# Designing a minibinder against immunity protein Imm1

The target is immunity protein Imm1 from Gammaproteobacteria.

Target sequence: MKKQNKAHFNINFLDLPTTDSNDKLMYIDYFLNYDPNKWKKGSGGASFVYIEMDKIYSLVINEHSKYGFNLMYEPSHNGNGCYSLGDSSLLNEFIEDNEENFMPVGTYISADKAWLVVEDFLNNPKIASNRIQWVSDDDIEWNYDY

Starting binder: MKKKKLKPFAQSSEGKKEFLEFFLKEYYKENEPELEEKLDSLDPYSNDVINTISDFVEKFLRKKGFRIPKPLHAFIVFALAEKFIKKKRKEQ

Modelled complex:
């Protein structure tokens, strides 16, 4: 019997086992009942990946206890992605997140807005959520000396 | 963590492509086809593909002493996964 191509999720969330479950109840409290101590577990972040045929749609999330959540959406890994846009005036100020990763302060958004994006991704991963603003990674002036 | 003397890579679209090309060149210089052999035994649509690639990339970069931003690491993993899946579909 030939194997069938089946679209599915690959979700790695903090210290939870890898899962293909798009059940929102698994993730919602981490955002809407935000506790920074829970976000220190595992990698301190999450990746939500949807695989359809030879395409991968991804939403990568990093938490900062002071600034909130940095989200990167990439609908195909051949070019541009985009980051959550919280404050465009702060896109030239970089902070180190928890693990040597330097990101613009202006890409961090609140936990409740991050949840809107996660919810939208779980419902339709093929488009970026329209409930937040995004900035293209080509519109960010990256400082690579960090 | 100690910084290696890597070419600085912007996280722009061009920088991501440049880093992927650099990674592949370094990989093919030093590795037997360990990753390819492991992946060939996997269902190309299983959750094991991404996890296997992620583990390999992390080990390779750590062995070489390279440090890169997490989004760039994620880009490499997912780009390699797409490339592998596309290759397997052509072989069918």
């Amino acid at each position: 019997m030939k194997k069938q191509n089946k679209a599915h999720f690959n979700i790695n969330f903090l210290d939870l086992p890898t899962t293909d479950s798009n059940d929102k109840l698994m993730y919602i409290d981490y955002f809407l009942n935000y506790d920074p101590n829970k976000w220190k577990k595992g990698s301190g972040g999450a990746s939500f990946v949807y695989i359809e045929m030879d395409k991968i749609y991804s939403l990568v999330i990093n938490e900062h206890s002071k600034y909130g959540f940095n989200l990167m959406y990439e609908p195909s890994h051949n070019g541009n992605g985009c980051y959550s846009l919280g404050d465009s005036s702060l896109l030239n100020e970089f902070i180190e997140d928890n693990e040597e990763n330097f990101m613009p302060v202006g890409t961090y958004i609140s936990a409740d807005k991050a949840w809107l994006v996660v919810e939208d991704f779980l419902n339709n991963p093929k488009i970026a959520s329209n409930r937040i603003q995004w900035v293209s990674d080509d519109d960010i002036e990256w400082n690579y000396d960090y | 963590m100690k910084k290696k003397k890597l070419k600085p890579f912007a996280q722009s679209s061009e920088g991501k492509k440049e880093f992927l090309e650099f990674f592949l060149k370094e990989y093919y210089k030093e590795n037997e086809p360990e990753l390819e052999e492991k992946l060939d035994s996997l269902d190309p649509y299983s959750n094991d593909v991404i996890n296997t690639i992620s583990d390999f990339v992390e080990k390779f970069l750590r062995k070489k002493g390279f440090r890169i931003p997490k989004p760039l690491h994620a880009f490499i993993v997912f780009a390699l996964a797409e490339k592998f899946i596309k290759k397997k579909r052509k072989e069918q």

All structures and outcomes here are computed predictions, untested by experiment.

## Trial 1

Problem: What follows from mutating the binder's loop residue Ala10 to Tyr and helix 1 residue Lys16 to Tyr?

Solution: Predicted affinity decreases sharply. Ala10 originally packs against target Tyr144, and Lys16 forms salt bridges with target Glu74 and Asp137. The variant cannot be placed reliably. Lost charge pairing is a plausible cause, but either mutation could be responsible.

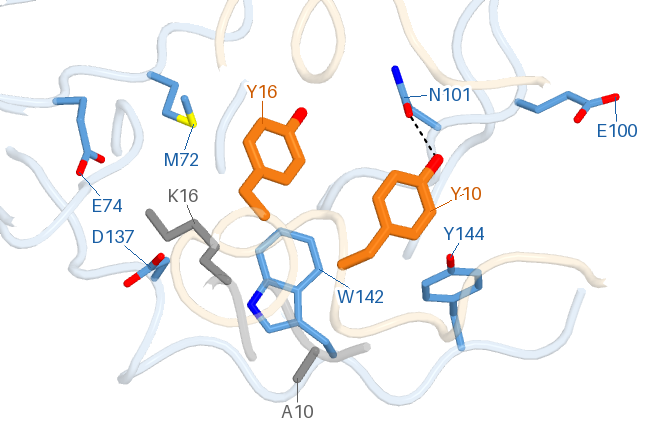
Ala10 to Tyr and Lys16 to Tyr near target Glu74, Asp137 and Tyr144, with old side chains gray, new ones orange and target residues blue. Each close-up shows one of several predicted models, with close polar atoms joined by dashes; the discussion ignores those that don't recur across predictions.

## Trial 2

Problem: How does the starting binder fare with Ser13 to Gln in helix 1 and Phe75 to Gln in helix 3?

Solution: It ranks far lower. Ser13 hydrogen-bonds to target Asn80 and Asp138, while Phe75 rests against target Glu74 and His77. With both replaced, the binding geometry is uncertain, and their effects cannot be separated.

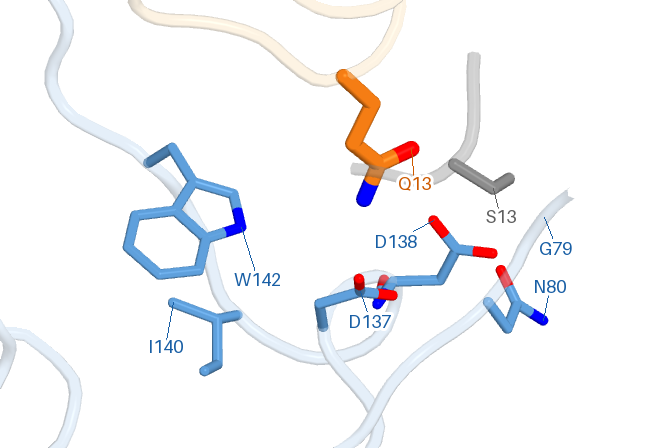
Ser13 to Gln, overlaid on the earlier pose, near target Asn80 and Asp138.

## Trial 3

Problem: What does Leu72 to Tyr do in the binder's helix 3?

Solution: The modelled interface deteriorates. Leu72 has no persistent target contact and the variant has no dependable placement, so contacts leave this unexplained.

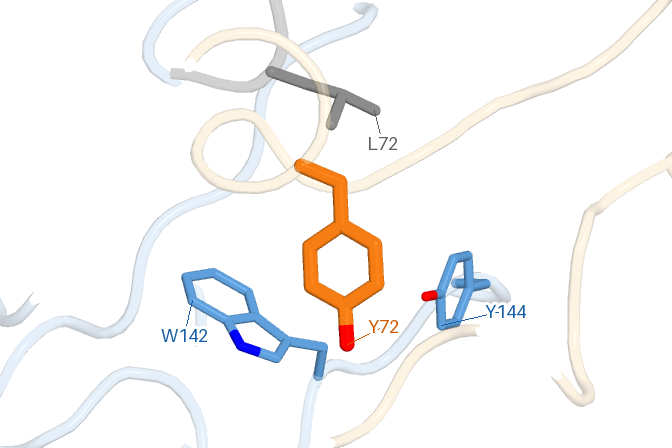
Leu72 to Tyr with target Trp142 and Tyr144.

## Trial 4

Problem: What happens with the binder's Leu6 to Ile, in a loop, and Asn47 to Met, in helix 2?

Solution: The design is predicted to bind more tightly and becomes the running best, carrying both mutations forward. Neither Leu6 nor Ile6 consistently touches the target. Met47 gives up asparagine's side-chain hydrogen bond and packing with target Asn10, keeps the backbone bond, and reaches target Thr18, Thr19 and Asp20. That packing may help, although neither mutation is tested alone.

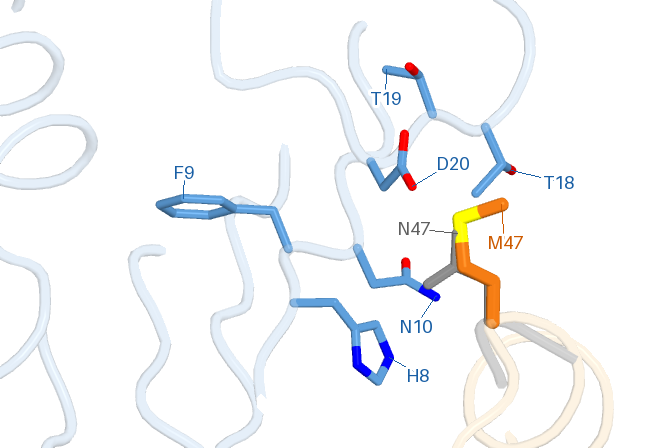
Asn47 to Met near target Asn10, Thr18, Thr19 and Asp20.

## Trial 5

Problem: How does the new running best respond to Lys16 to Glu in helix 1?

Solution: It is predicted to bind much more weakly, and its position on the target becomes uncertain. Lys16 pairs with target Glu74 and Asp137, whose negative charges probably repel a glutamate.

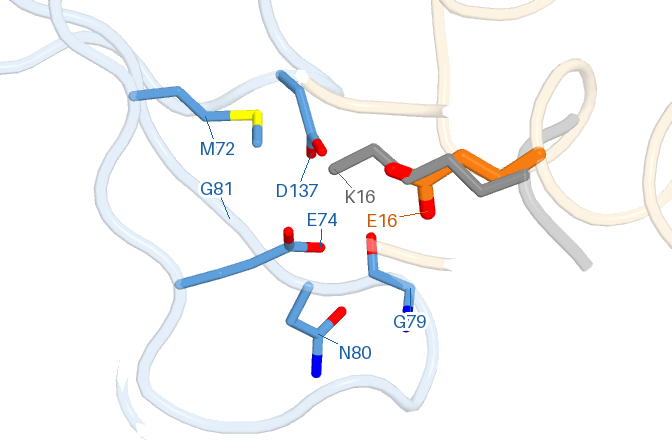
Lys16 to Glu, overlaid on the earlier pose, near target Glu74 and Asp137.

## Trial 6

Problem: What comes of Phe75 to Leu with Phe78 to Tyr, both in the binder's helix 3?

Solution: The modelled interface deteriorates badly. In the running best, Phe75 lies against target His77 and Gly79, and Phe78 against target Val49, Ile56, Ser58 and His77. No reliable arrangement emerges for the variant. Leucine lacks a flat ring and tyrosine's hydroxyl may suit a largely nonpolar patch poorly, so either could contribute.

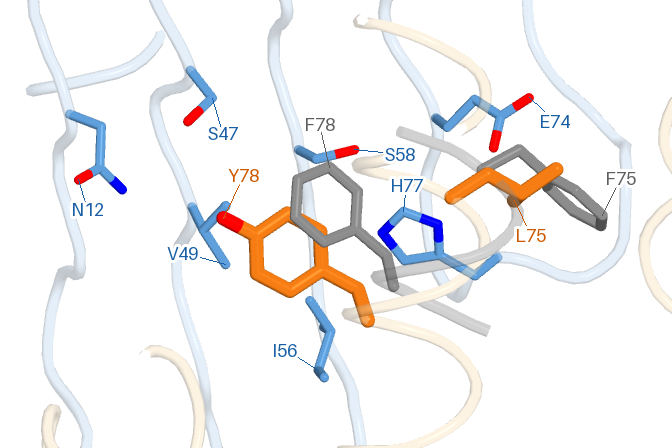
Phe75 to Leu and Phe78 to Tyr near target Val49, Ile56 and His77.

## Trial 7

Problem: What is the effect of Lys16 to His in the binder's helix 1?

Solution: Predicted affinity drops steeply, with no dependable docking. Shorter and mostly uncharged, histidine probably cannot replace the salt bridges to target Glu74 and Asp137. The tyrosine, glutamate and histidine variants all point to a need for positive charge here.

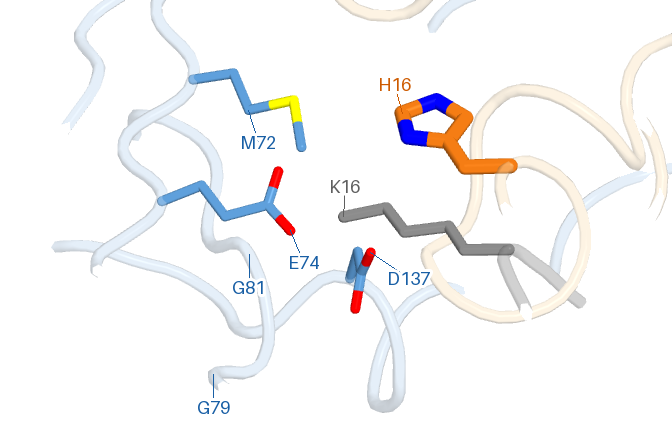
Lys16 to His near target Glu74 and Asp137.

## Trial 8

Problem: How does Phe75 to Asn, in the binder's helix 3, compare with the running best?

Solution: It ranks far lower. Asn75 trades packing on target His77 and Gly79 for hydrogen bonds to target Glu74 and His77, and the binder's Ala10, Lys16 and Met47 also lose packing. Polar bonds apparently cannot replace the ring, a reading consistent with the glutamine and leucine variants.

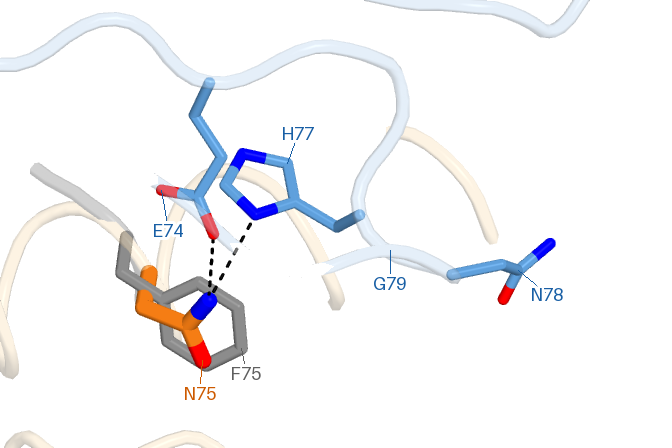
Phe75 to Asn near target Glu74, His77 and Gly79.

## Trial 9

Problem: What happens when the binder's loop residue Phe66 changes to Asn?

Solution: The mutation is expected to hurt. Neither residue stays in contact with the target, so the interface offers no explanation. Phenylalanine may support the binder's own fold.

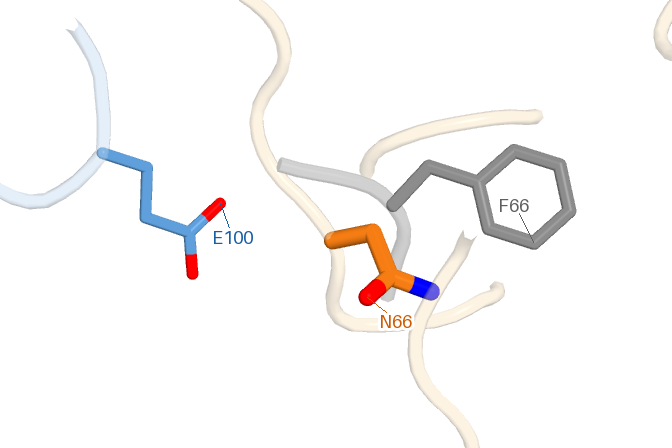
Phe66 to Asn with target Glu100.

## Trial 10

Problem: What results from the binder's Ile50 to Phe in helix 2 and Glu82 to Lys in helix 3?

Solution: Predicted affinity decreases greatly. Phe50 keeps isoleucine's packing on target Val49 and Ile51, exchanging target Asn10 for Ile56. Glu82 hydrogen-bonds to target His77 and the Ile56 backbone, whereas Lys82 only grazes that region. Losing a hydrogen-bond acceptor may be costly, but the larger Phe50 could also matter.

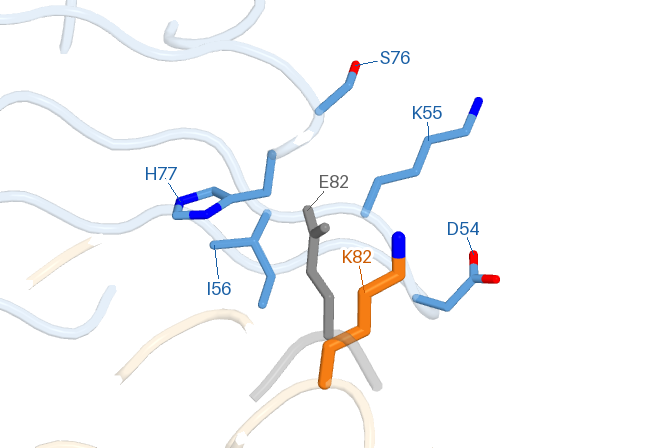
Glu82 to Lys near target Asp54, Ile56 and His77.

## Trial 11

Problem: How does the binder fare with loop residue Gln11 changed to Phe?

Solution: It is predicted to bind more weakly. Phe11 retains packing on target Trp142 and adds target Met103, but cannot make glutamine's hydrogen bonds to target Tyr83 and Tyr144. The added packing seems insufficient compensation.

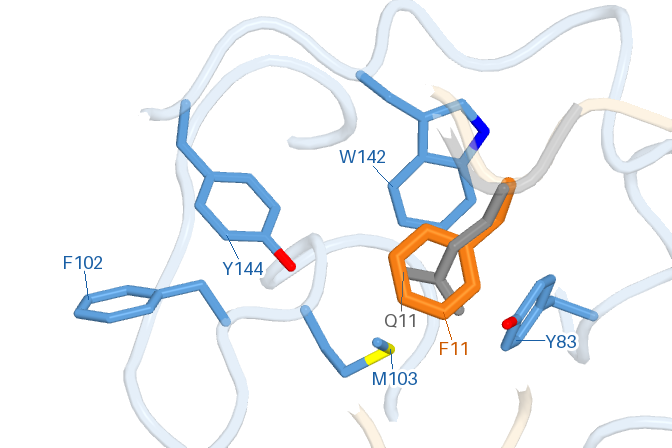
Gln11 to Phe near target Tyr83, Met103, Trp142 and Tyr144.

## Trial 12

Problem: What does Ala74 to Arg do in the binder's helix 3?

Solution: The modelled interface improves, making this the running best. Alanine hardly reaches target Val60, while arginine's long side chain packs against it. The binder's Tyr45 and Phe78 also gain contacts, while its Ala10, Gln11 and Met47 lose some. The extra reach plausibly helps.

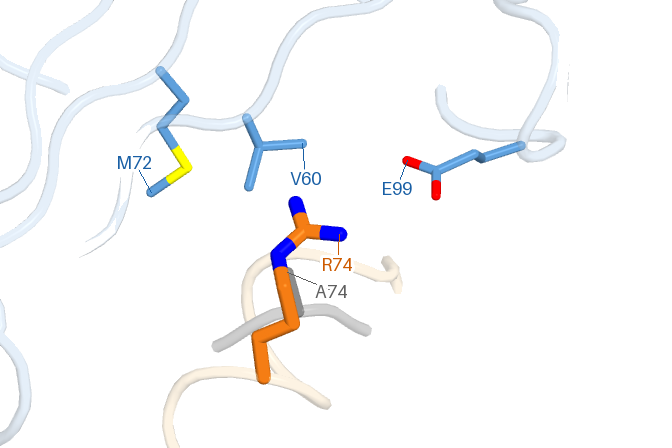
Ala74 to Arg near target Val60, Met72 and Glu99.

## Trial 13

Problem: With Arg74 in place, what follows from Tyr45 to Trp in a binder loop?

Solution: The design ranks lower. Trp45 keeps tyrosine's packing on target His8 and Ile51, adds target Lys6, and hydrogen-bonds to the target's Met53 backbone. However, its own backbone bond shifts from target Asn10 to His8, and binder Phe78 loses contact with target Ser76. The larger ring may displace the binder.

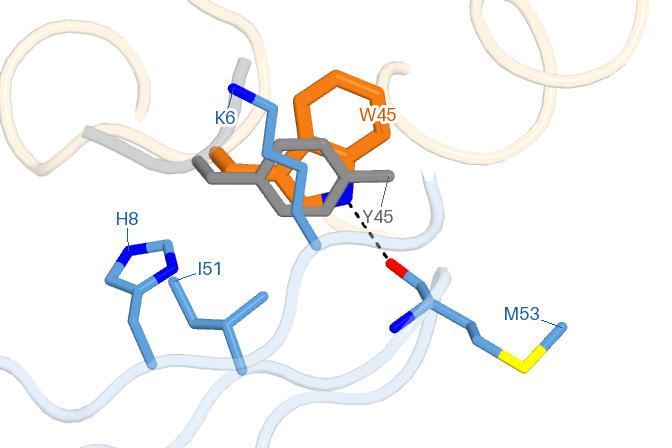
Tyr45 to Trp near target Lys6, His8, Ile51 and Met53.

## Trial 14

Problem: What is the effect of Ile85 to Arg in the binder's helix 3?

Solution: The mutation is expected to hurt severely. Ile85 packs against target Asp54, but Arg85 only brushes it and its neighbours. Binder Arg89 gains a salt bridge to Asp54, while binder Tyr45 loses its hold on target His8, Asn10 and Ile51. Compact packing appears to suit this position better than added charge.

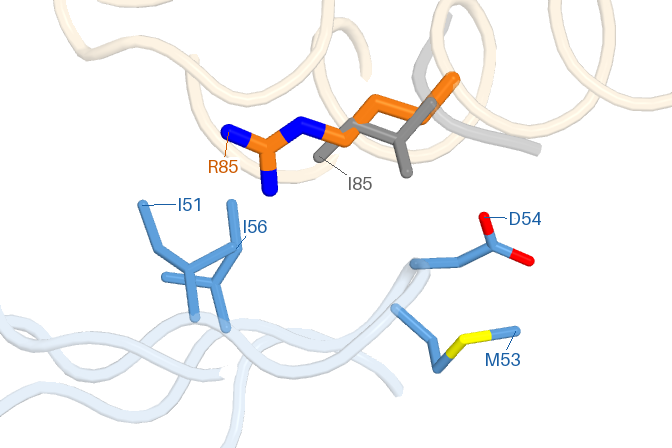
Ile85 to Arg near target Ile51, Met53, Asp54 and Ile56.

## Trial 15

Problem: How does the running best respond to Ser13 to Asp in helix 1?

Solution: It is predicted to bind far more weakly, without a reliable placement. Ser13 hydrogen-bonds to target Asp138 through both backbone and side chain, and aspartate would probably repel that partner. Together with the glutamine variant, this suggests a preference for a small, neutral hydrogen-bond donor.

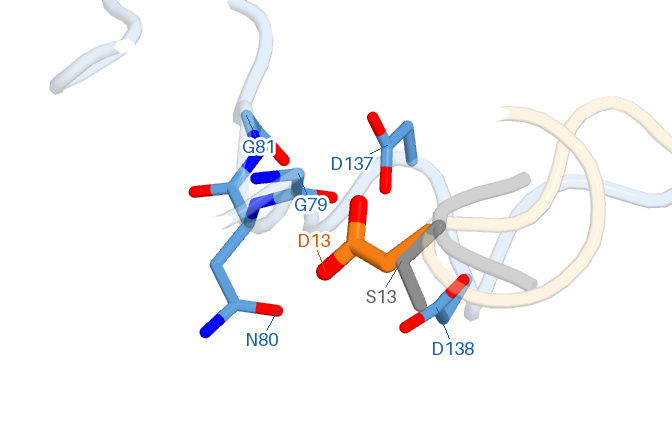
Ser13 to Asp, overlaid on the earlier pose, near target Asp137 and Asp138.

## Trial 16

Problem: What happens when the binder's loop residue Ser12 changes to Thr?

Solution: Predicted affinity increases, and the mutation is kept. Serine only skims target Asp137, Asp138 and Trp142, whereas threonine packs against Asp138, plausibly through its extra methyl group. Binder Tyr45 also gains a hydrogen bond to the target's Met53 backbone.

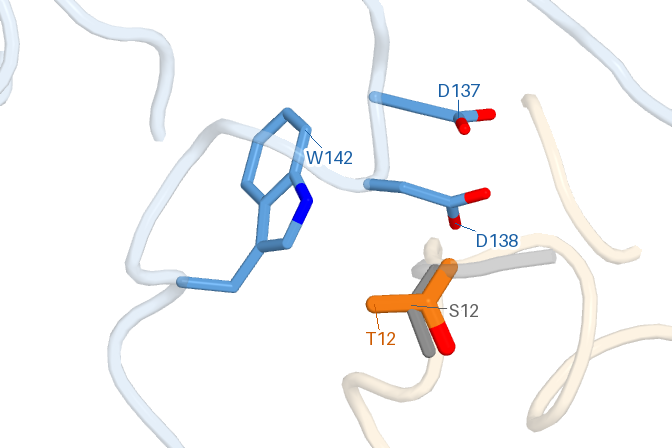
Ser12 to Thr near target Asp137, Asp138 and Trp142.

## What this target wants from a binder

The best design combines Leu6 to Ile, Ser12 to Thr, Asn47 to Met and Ala74 to Arg. It ranks far higher than the start, with a confidently modelled interface.

Final binder: MKKKKIKPFAQTSEGKKEFLEFFLKEYYKENEPELEEKLDSLDPYSMDVINTISDFVEKFLRKKGFRIPKPLHRFIVFALAEKFIKKKRKEQ

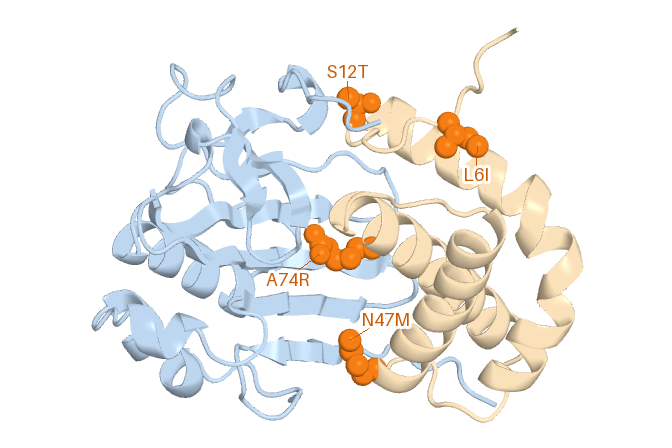
The final complex, with the target pale blue, the binder pale orange and the changed side chains as orange spheres.

Against the target's acidic Glu74, Asp137 and Asp138, the predictions favor the binder's positive Lys16, small hydrogen-bonding Ser13 and closely packed Thr12. Nearby, they prefer polar Gln11 to phenylalanine.

Along the binder's helix 3, they favor Phe75 against the target's Gly79 loop, Arg74 reaching target Val60 and, in the final model, Glu99, and compact Ile85 against target Asp54. Phe78 covers target Val49 and Ile56, and Glu82 bonds to the Ile56 backbone, though both are tested only in paired mutations. Binder Tyr45 is preferred to tryptophan beside target His8 and Ile51, while binder Met47 finally rests on target Asn10.

The predictions argue against acidic residues at binder positions 13 and 16, a small polar residue at 75, and arginine at 85. They also favor keeping the binder's Phe66 and Leu72, even though neither steadily touches the target.